How does a protein get a grip on a patch of short strands and loops, where oily side chains lie among acidic and small polar ones? It has to cover the oily parts without depriving the polar groups of partners. That is the problem posed by our target, the bacterial large ribosomal subunit protein bL21, and our binder is a nanobody.

Here is the target: MSYAIIKTGGKQYRVRQGDRLRVEKLAGDVGAEISLDSVLALGGGADLKLGDGLGLVTAKILAHGRGRKIRIWKSKRRKGYEKRQGHRQSYTEIQITALPA

And here is the starting design: QVQLQESGGGLVQPGGSLRLSCAASGSTFDNYHVGWYRQVPGKERELVATIFSDGRLDFADSARGRFTISRGNAKNTVYLQMNNLKPEDTAVYYCWSAEARGIRPMTWGQGTQVTVSS

The two are predicted to dock like this:
Amino acid sequence: MSYAIIKTGGKQYRVRQGDRLRVEKLAGDVGAEISLDSVLALGGGADLKLGDGLGLVTAKILAHGRGRKIRIWKSKRRKGYEKRQGHRQSYTEIQITALPA
Amino acid sequence: QVQLQESGGGLVQPGGSLRLSCAASGSTFDNYHVGWYRQVPGKERELVATIFSDGRLDFADSARGRFTISRGNAKNTVYLQMNNLKPEDTAVYYCWSAEARGIRPMTWGQGTQVTVSS
Repeated sequence: MSYAIIKTGGKQYRVRQGDRLRVEKLAGDVGAEISLDSVLALGGGADLKLGDGLGLVTAKILAHGRGRKIRIWKSKRRKGYEKRQGHRQSYTEIQITALPA
Repeated sequence: QVQLQESGGGLVQPGGSLRLSCAASGSTFDNYHVGWYRQVPGKERELVATIFSDGRLDFADSARGRFTISRGNAKNTVYLQMNNLKPEDTAVYYCWSAEARGIRPMTWGQGTQVTVSS
């Protein structure tokens, strides 16, 4: 089965058609179709293709959310106040609908 | 906001040709990827042809060698030239576009019917 390596939010993902994955928050409404033109590799065929601009991956936005932040709490009691409201990372769940031919 | 209008569909005999047009209103296709899907009722959409913002072209295997895609002199228009049409090319053809650079929402037109009668 063919796969693509895509880059979004500074991370790379190996994806196949139909895959569901969480990525860094994307703009767009749930249900919207999106294009991803940052395709770095295509594989699963006779040869691995590497480069830039290898094609277009399309996907559908399934959900937006915030993941559970892994809290590193030092066992030494923290004196005073501490709040880290921005520790949870926003994500978007997408389903891959098409890969480059 | 870009809105897309397809035209040029119709009835044609096998072996014939049609030229589909996709026009953007309110903007141009500068820095946009533009392409065509087709839909046969009850089947998944098929990505037929794409012209990338940098001018590269991509085609489905079913279209390669028979279809061409080009940008018009007007910067808001893209054409799909379909030659040597076959009955299996019968479908509703949709223009779509998305801004280049990164991950962008896709915009779709209303569709235009192409019918190749055997």

Everything you will hear about structure and binding comes from computation, and none of it from measurement. Residues are numbered sequentially along each chain, without an antibody numbering scheme, and every edit is to the binder.

Consider Arg56→Thr in CDR2, which is predicted to worsen binding. A long, positive side chain becomes short and neutral. Neither the starting design nor this variant can be placed reliably on the target, so we have no contacts to explain the drop.

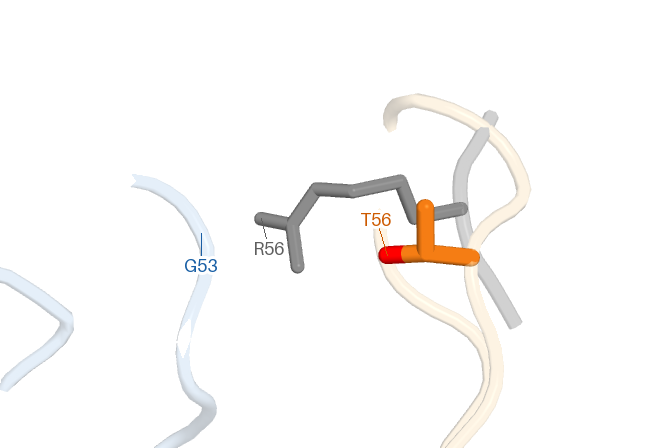
Arg56→Thr near target Gly53, with the old side chain gray, the new one orange and target residues blue. In every panel, a dashed line is a polar contact in that particular model; only those that persist from model to model count as bonds in the text.

With Arg104→His in CDR3, the predicted affinity stays about where it was. Histidine is shorter and mostly uncharged, but the binder's position remains uncertain, and we keep arginine.

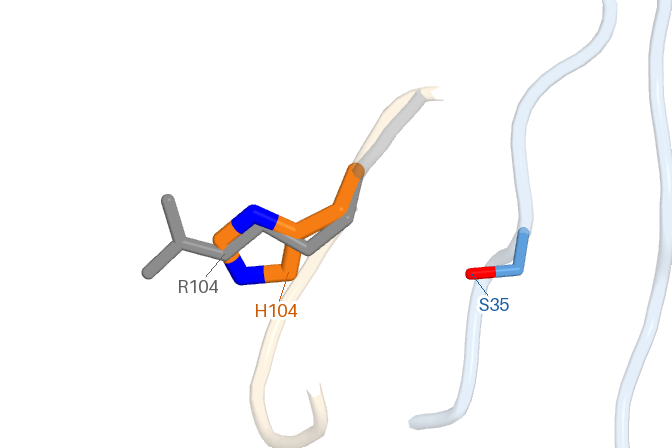
Arg104→His, shown with target Ser35.

In the predictions, Ala98→Asn, also in CDR3, appears to compromise binding. A methyl group gives way to a polar amide, again without a dependable picture of the complex.

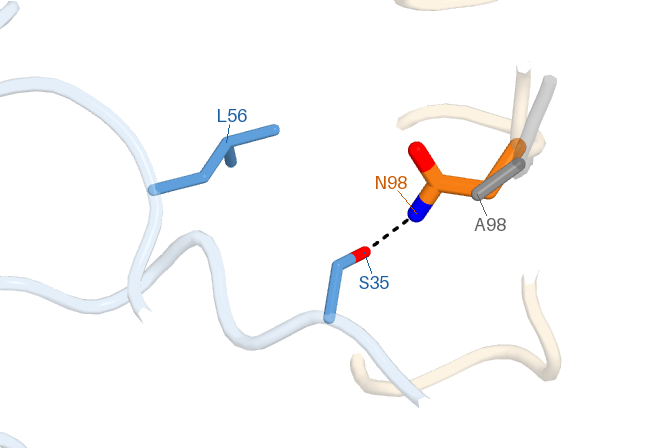
Ala98→Asn, shown with target Ser35 and Leu56.

So, Ala98→Gln versus the best design so far, still the starting one: the variant is expected to bind more weakly. Both amides fare worse than alanine, perhaps because this position prefers something small or nonpolar, though no trustworthy contacts confirm that.

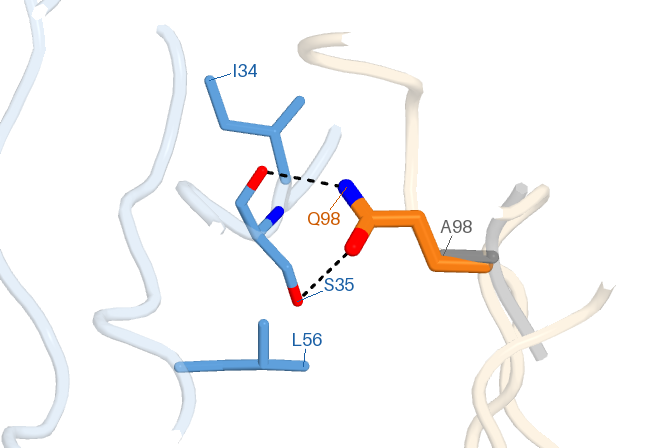
Ala98→Gln, shown with target Ile34, Ser35 and Leu56.

Consider Gly102→Leu together with Pro105→Ser, a pair predicted to weaken binding. One edit removes a flexible point in CDR3 and the other a rigid one. With the placement still unresolved, we cannot say which matters.

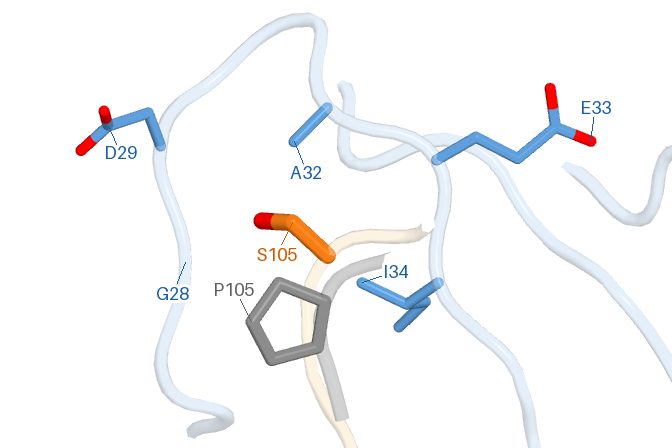
Pro105→Ser, shown with target Gly28, Asp29, Ala32, Glu33 and Ile34.

With Met106→Ala, the computed affinity falls. Most of a pliable, hydrophobic CDR3 side chain is gone, but neither model is firm enough to show what it might have touched.

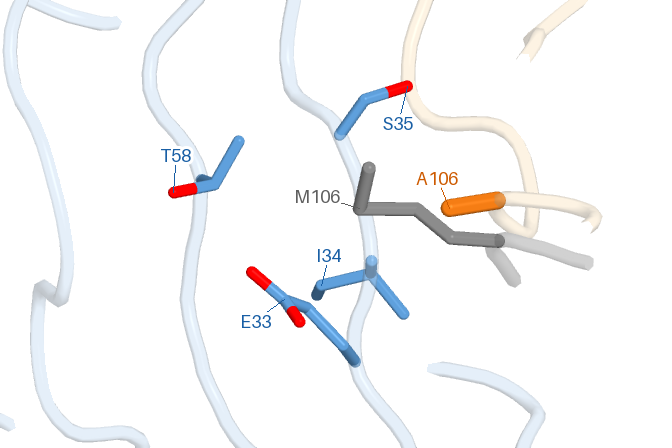
Met106→Ala, shown with target Glu33, Ile34, Ser35 and Thr58.

As modelled, Arg56→His with Arg104→Glu appears to impair binding. The pair removes two positive charges and adds a negative one, and it gives us no reliable interface to interpret.

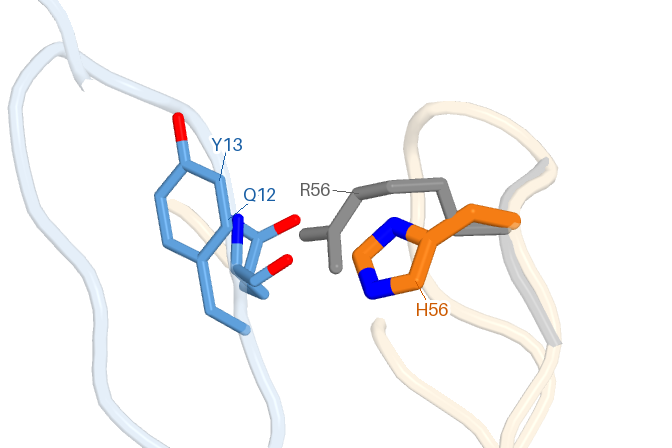
Arg56→His near target Gln12 and Tyr13, with the old binder laid onto the new pose.

Now Phe52→Trp plus Arg56→Asn, both in CDR2, versus the best design so far: the variant is predicted to bind less tightly. The ring grows, the charge goes, and the placement stays unclear. Every variant lacking Arg56 has fared worse, though only the threonine was tested alone.

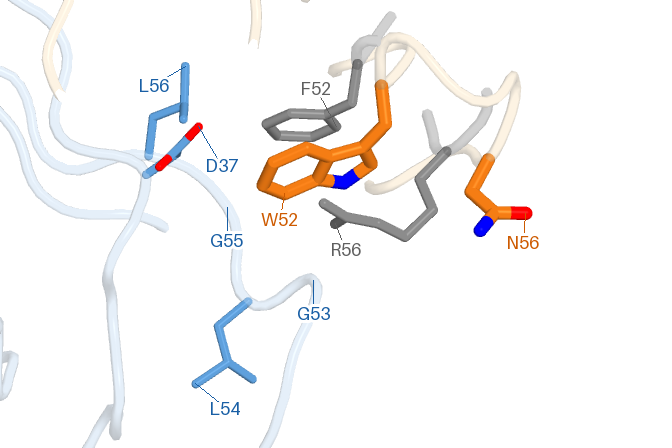
Phe52→Trp and Arg56→Asn, shown with target Asp37, Gly53, Leu54, Gly55 and Leu56.

Consider Trp96→Tyr with Arg104→Leu, which tends to worsen predicted binding. A smaller ring sits at the base of CDR3, and a charged side chain turns oily. No settled structure separates their effects, so the starting design stands.

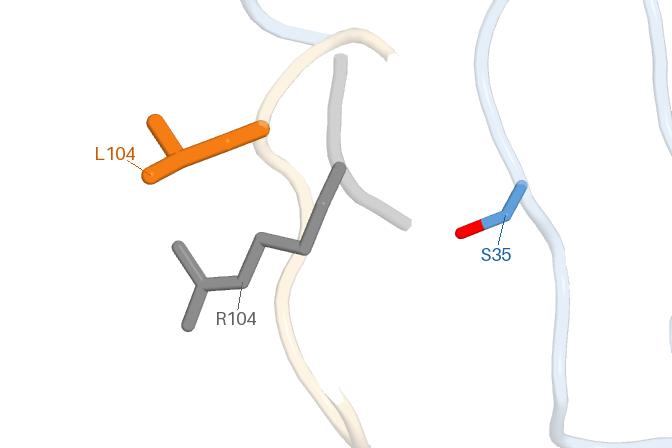
Arg104→Leu, shown with target Ser35.

With Ile103→Val in CDR3, the predicted affinity rises. The binder now settles into a credible position, with Val103 nestled against target Leu26, Ile34 and Leu36. Valine keeps isoleucine's branch next to the backbone but is one carbon shorter, and it may simply fit this hydrophobic cluster better. That is an inference, since we have no dependable view of isoleucine there. We carry Val103 forward.

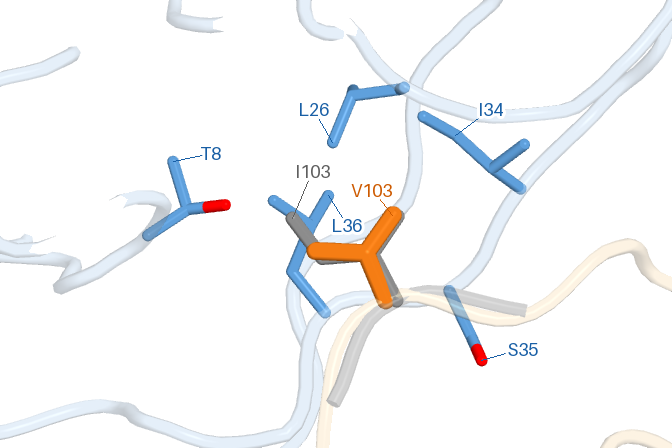
Ile103→Val, shown with target Thr8, Leu26, Ile34, Ser35 and Leu36.

In the calculations, Ala98→Asn with Arg104→Leu appears to compromise binding severely. Before the edits, Ala98 just grazes target Ser35, while the backbone of Arg104 hydrogen-bonds to that serine, including a bond between the two main chains. Afterward, the binder has no reliable placement at all. Leucine could make the same backbone bonds, so those alone don't explain the loss. Asn98 was unfavorable by itself earlier and may crowd this spot, but we cannot apportion the blame.

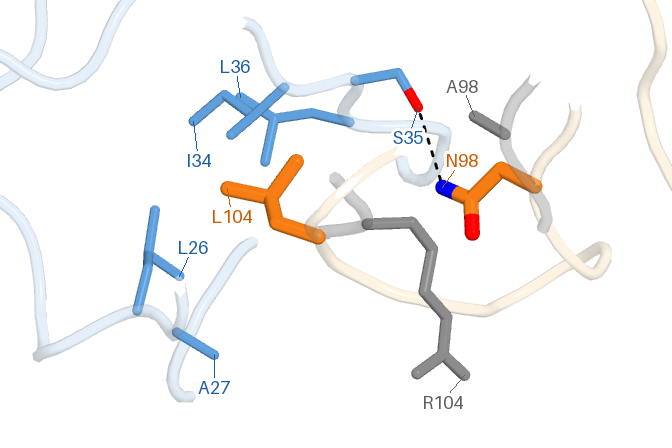
Arg104→Leu and Ala98→Asn, shown with target Leu26, Ala27, Ile34, Ser35 and Leu36.

So, Pro105→Ile versus the best design so far: the variant is predicted to bind tighter. Proline brushes target Glu33 and Ile34. Isoleucine keeps those light contacts and also reaches target Ala27, Gly28 and Ala32, small residues that leave room for a larger hydrophobic neighbor. The wider coverage may be what helps, or it may be the release of proline's constraint on the backbone. Ile105 joins Val103.

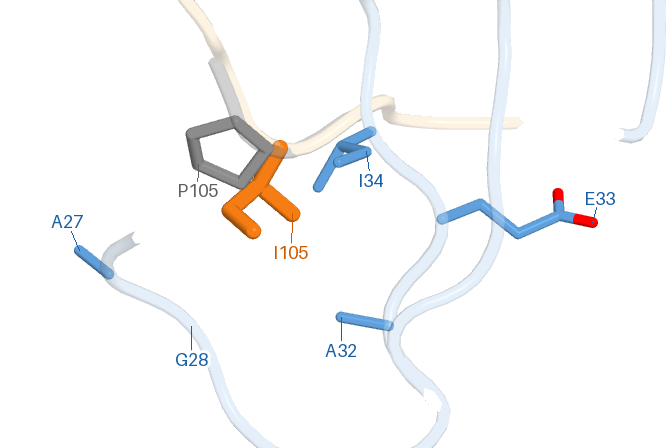
Pro105→Ile, shown with target Ala27, Gly28, Ala32, Glu33 and Ile34.

Consider Val103→Leu, which is expected to worsen binding. Leucine still lies against target Leu26 and Leu36 and extends to Thr8 and Val23, but it gives up Ile34. Reaching farther does not guarantee a better fit. Valine has now outperformed both isoleucine and leucine, which suggests that the cluster prefers a compact side chain.

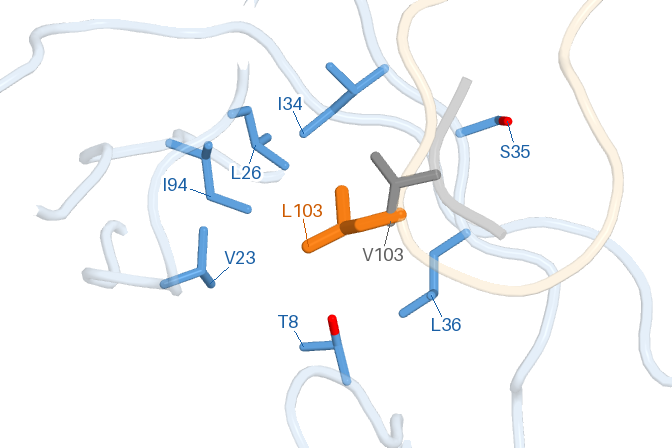
Val103→Leu, shown with target Thr8, Val23, Leu26, Ile34, Ser35, Leu36 and Ile94.

With Arg56→Tyr and Met106→Tyr, the predicted affinity falls sharply. Arg56 had been hydrogen-bonding to the backbone of target Gly53. Met106 had been pairing its backbone with target Glu33 and resting against Glu33, Ile34, Ser35 and Thr58. With both tyrosines, no convincing complex remains. A stiff ring may be a poor substitute for either flexible chain, and since each position also suffered from an earlier single edit, either could be responsible.

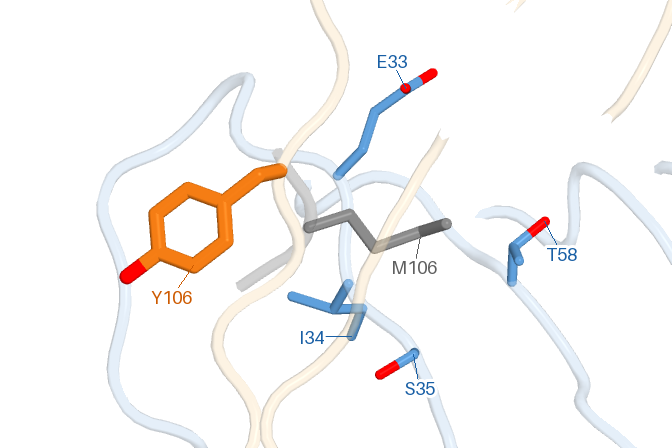
Met106→Tyr near target Glu33, Ile34, Ser35 and Thr58, with the variant laid onto the earlier design's pose.

In the predictions, Phe52→Leu in CDR2 with Arg101→Gly in CDR3 appears to boost binding. Phenylalanine sat against target Gly55, whereas leucine only skims Gly55 and Leu56. Binder position 101 keeps its backbone hydrogen bond to target Asp37, which needs no arginine side chain. Next door, Gly102 gains a main-chain bond with the same aspartate. Perhaps the extra glycine lets the loop settle closer, but neither edit was tested alone. We carry both forward.

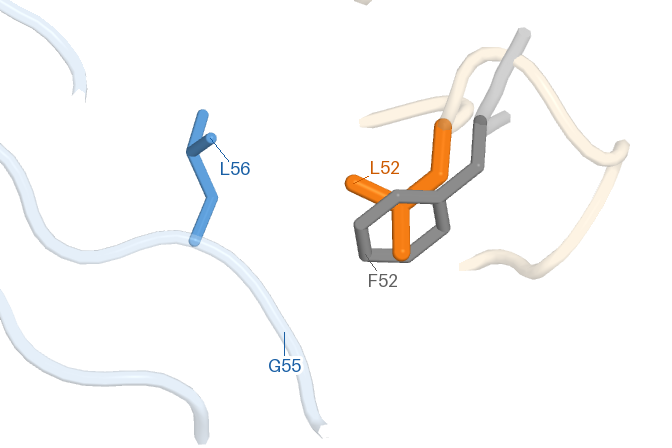
Phe52→Leu, shown with target Gly55 and Leu56.

Then Tyr32→His in CDR1 versus the best design so far: the two are predicted to bind about equally. Neither ring makes lasting contact with the target, which probably explains the indifference. Tyrosine stays.

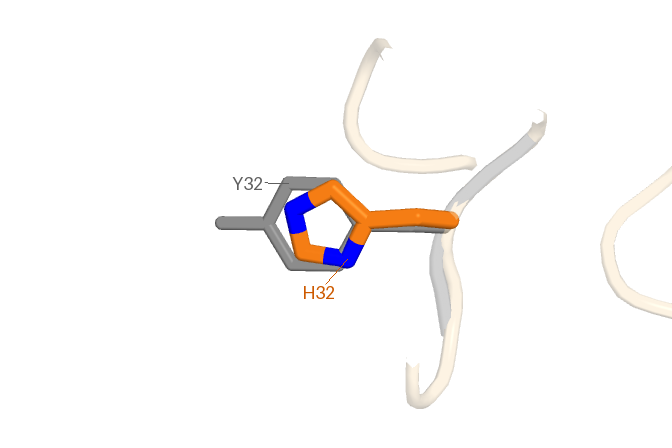
Tyr32→His, with no target residue close enough to be drawn.

Consider Glu99→Arg in CDR3, which tends to leave predicted binding alone. The charge reverses, a faint contact with target Ser35 disappears, and Gly102 loses its main-chain bond with target Asp37. Apparently that bond can go at little net cost, so we should be wary of crediting it with the earlier gain. We keep glutamate.

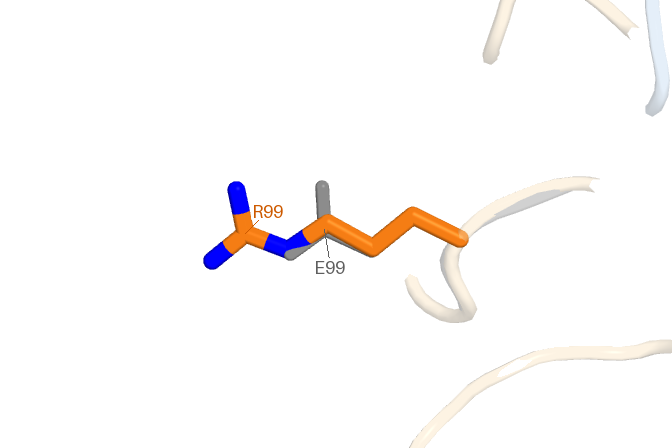
Glu99→Arg, with no target residue close enough to be drawn.

With Leu57→Pro in CDR2, the modelled affinity hardly moves. Neither residue engages the target steadily, and the loop seems to tolerate proline's ring. We retain leucine.

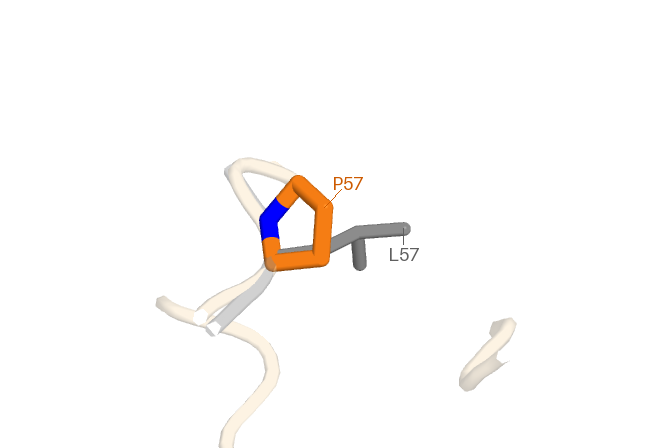
Leu57→Pro, with no target residue close enough to be drawn.

As computed, Phe59→Trp in CDR2 with Gly102→Ser in CDR3 appears to damage binding badly. Either ring at 59 only glances off target Ala101. Ser102 keeps the main-chain pairing with target Asp37 but loses glycine's other backbone hydrogen bond to it. That seems a small change for so large a drop. The loop may need glycine's freedom, as the earlier variant with Leu102 would also suggest, but both came with a second edit.

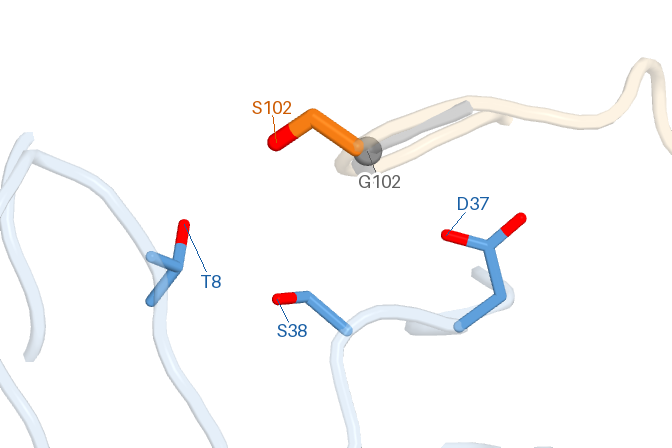
Gly102→Ser, shown with target Thr8, Asp37 and Ser38.

The best design overall therefore carries Phe52→Leu, Arg101→Gly, Ile103→Val and Pro105→Ile. It is predicted to bind far better than the starting design, with moderate confidence in the modelled interface.

Here is its sequence: QVQLQESGGGLVQPGGSLRLSCAASGSTFDNYHVGWYRQVPGKERELVATILSDGRLDFADSARGRFTISRGNAKNTVYLQMNNLKPEDTAVYYCWSAEAGGVRIMTWGQGTQVTVSS

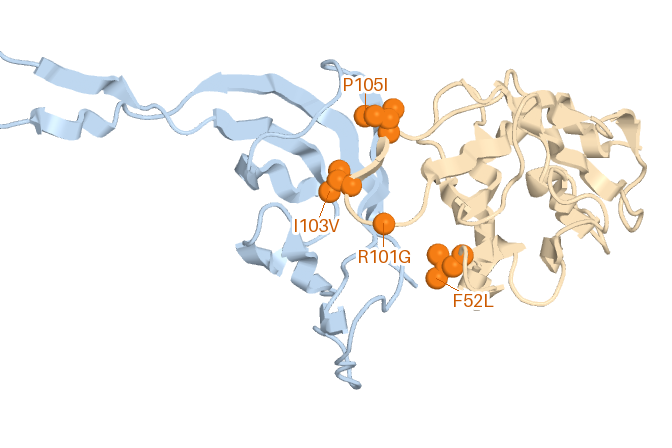
The whole final complex, with the target pale blue, the binder pale orange and the side chains that differ from the start as orange spheres.

So what does this target want? The predictions favor a CDR3 that runs along the target from Glu33 to Asp37 and holds on through its backbone: binder Gly101 and Gly102 to Asp37, Arg104 to Ser35, and Met106 to Glu33. They favor a compact valine at binder position 103, against target Leu26, Ile34 and Leu36, an isoleucine at 105 for broad, light contact, and a flexible methionine at 106, against target Glu33, Ile34 and Thr58. Leu52 and Gly101 are favored as a pair.

Around that core, the model has binder Arg56 bonding to the backbone of target Gly53, and binder Asp58 to that of target Ala101. Binder His33 hydrogen-bonds to target Asp37 and, with Trp96, covers target Leu56. In the framework, Arg45 forms a salt bridge with target Glu33, Trp108 leans on the same glutamate, and Leu47 meets target Ala98. Of these supporting residues, only Arg56 was varied alone.

The predictions argue against a larger side chain at binder position 103, amides at 98, trimming Met106 to alanine and giving up Arg56, and more tentatively against replacing Gly102. The edits tried at 32, 57 and 99, where the binder has little or no contact with the target, are predicted to make little difference.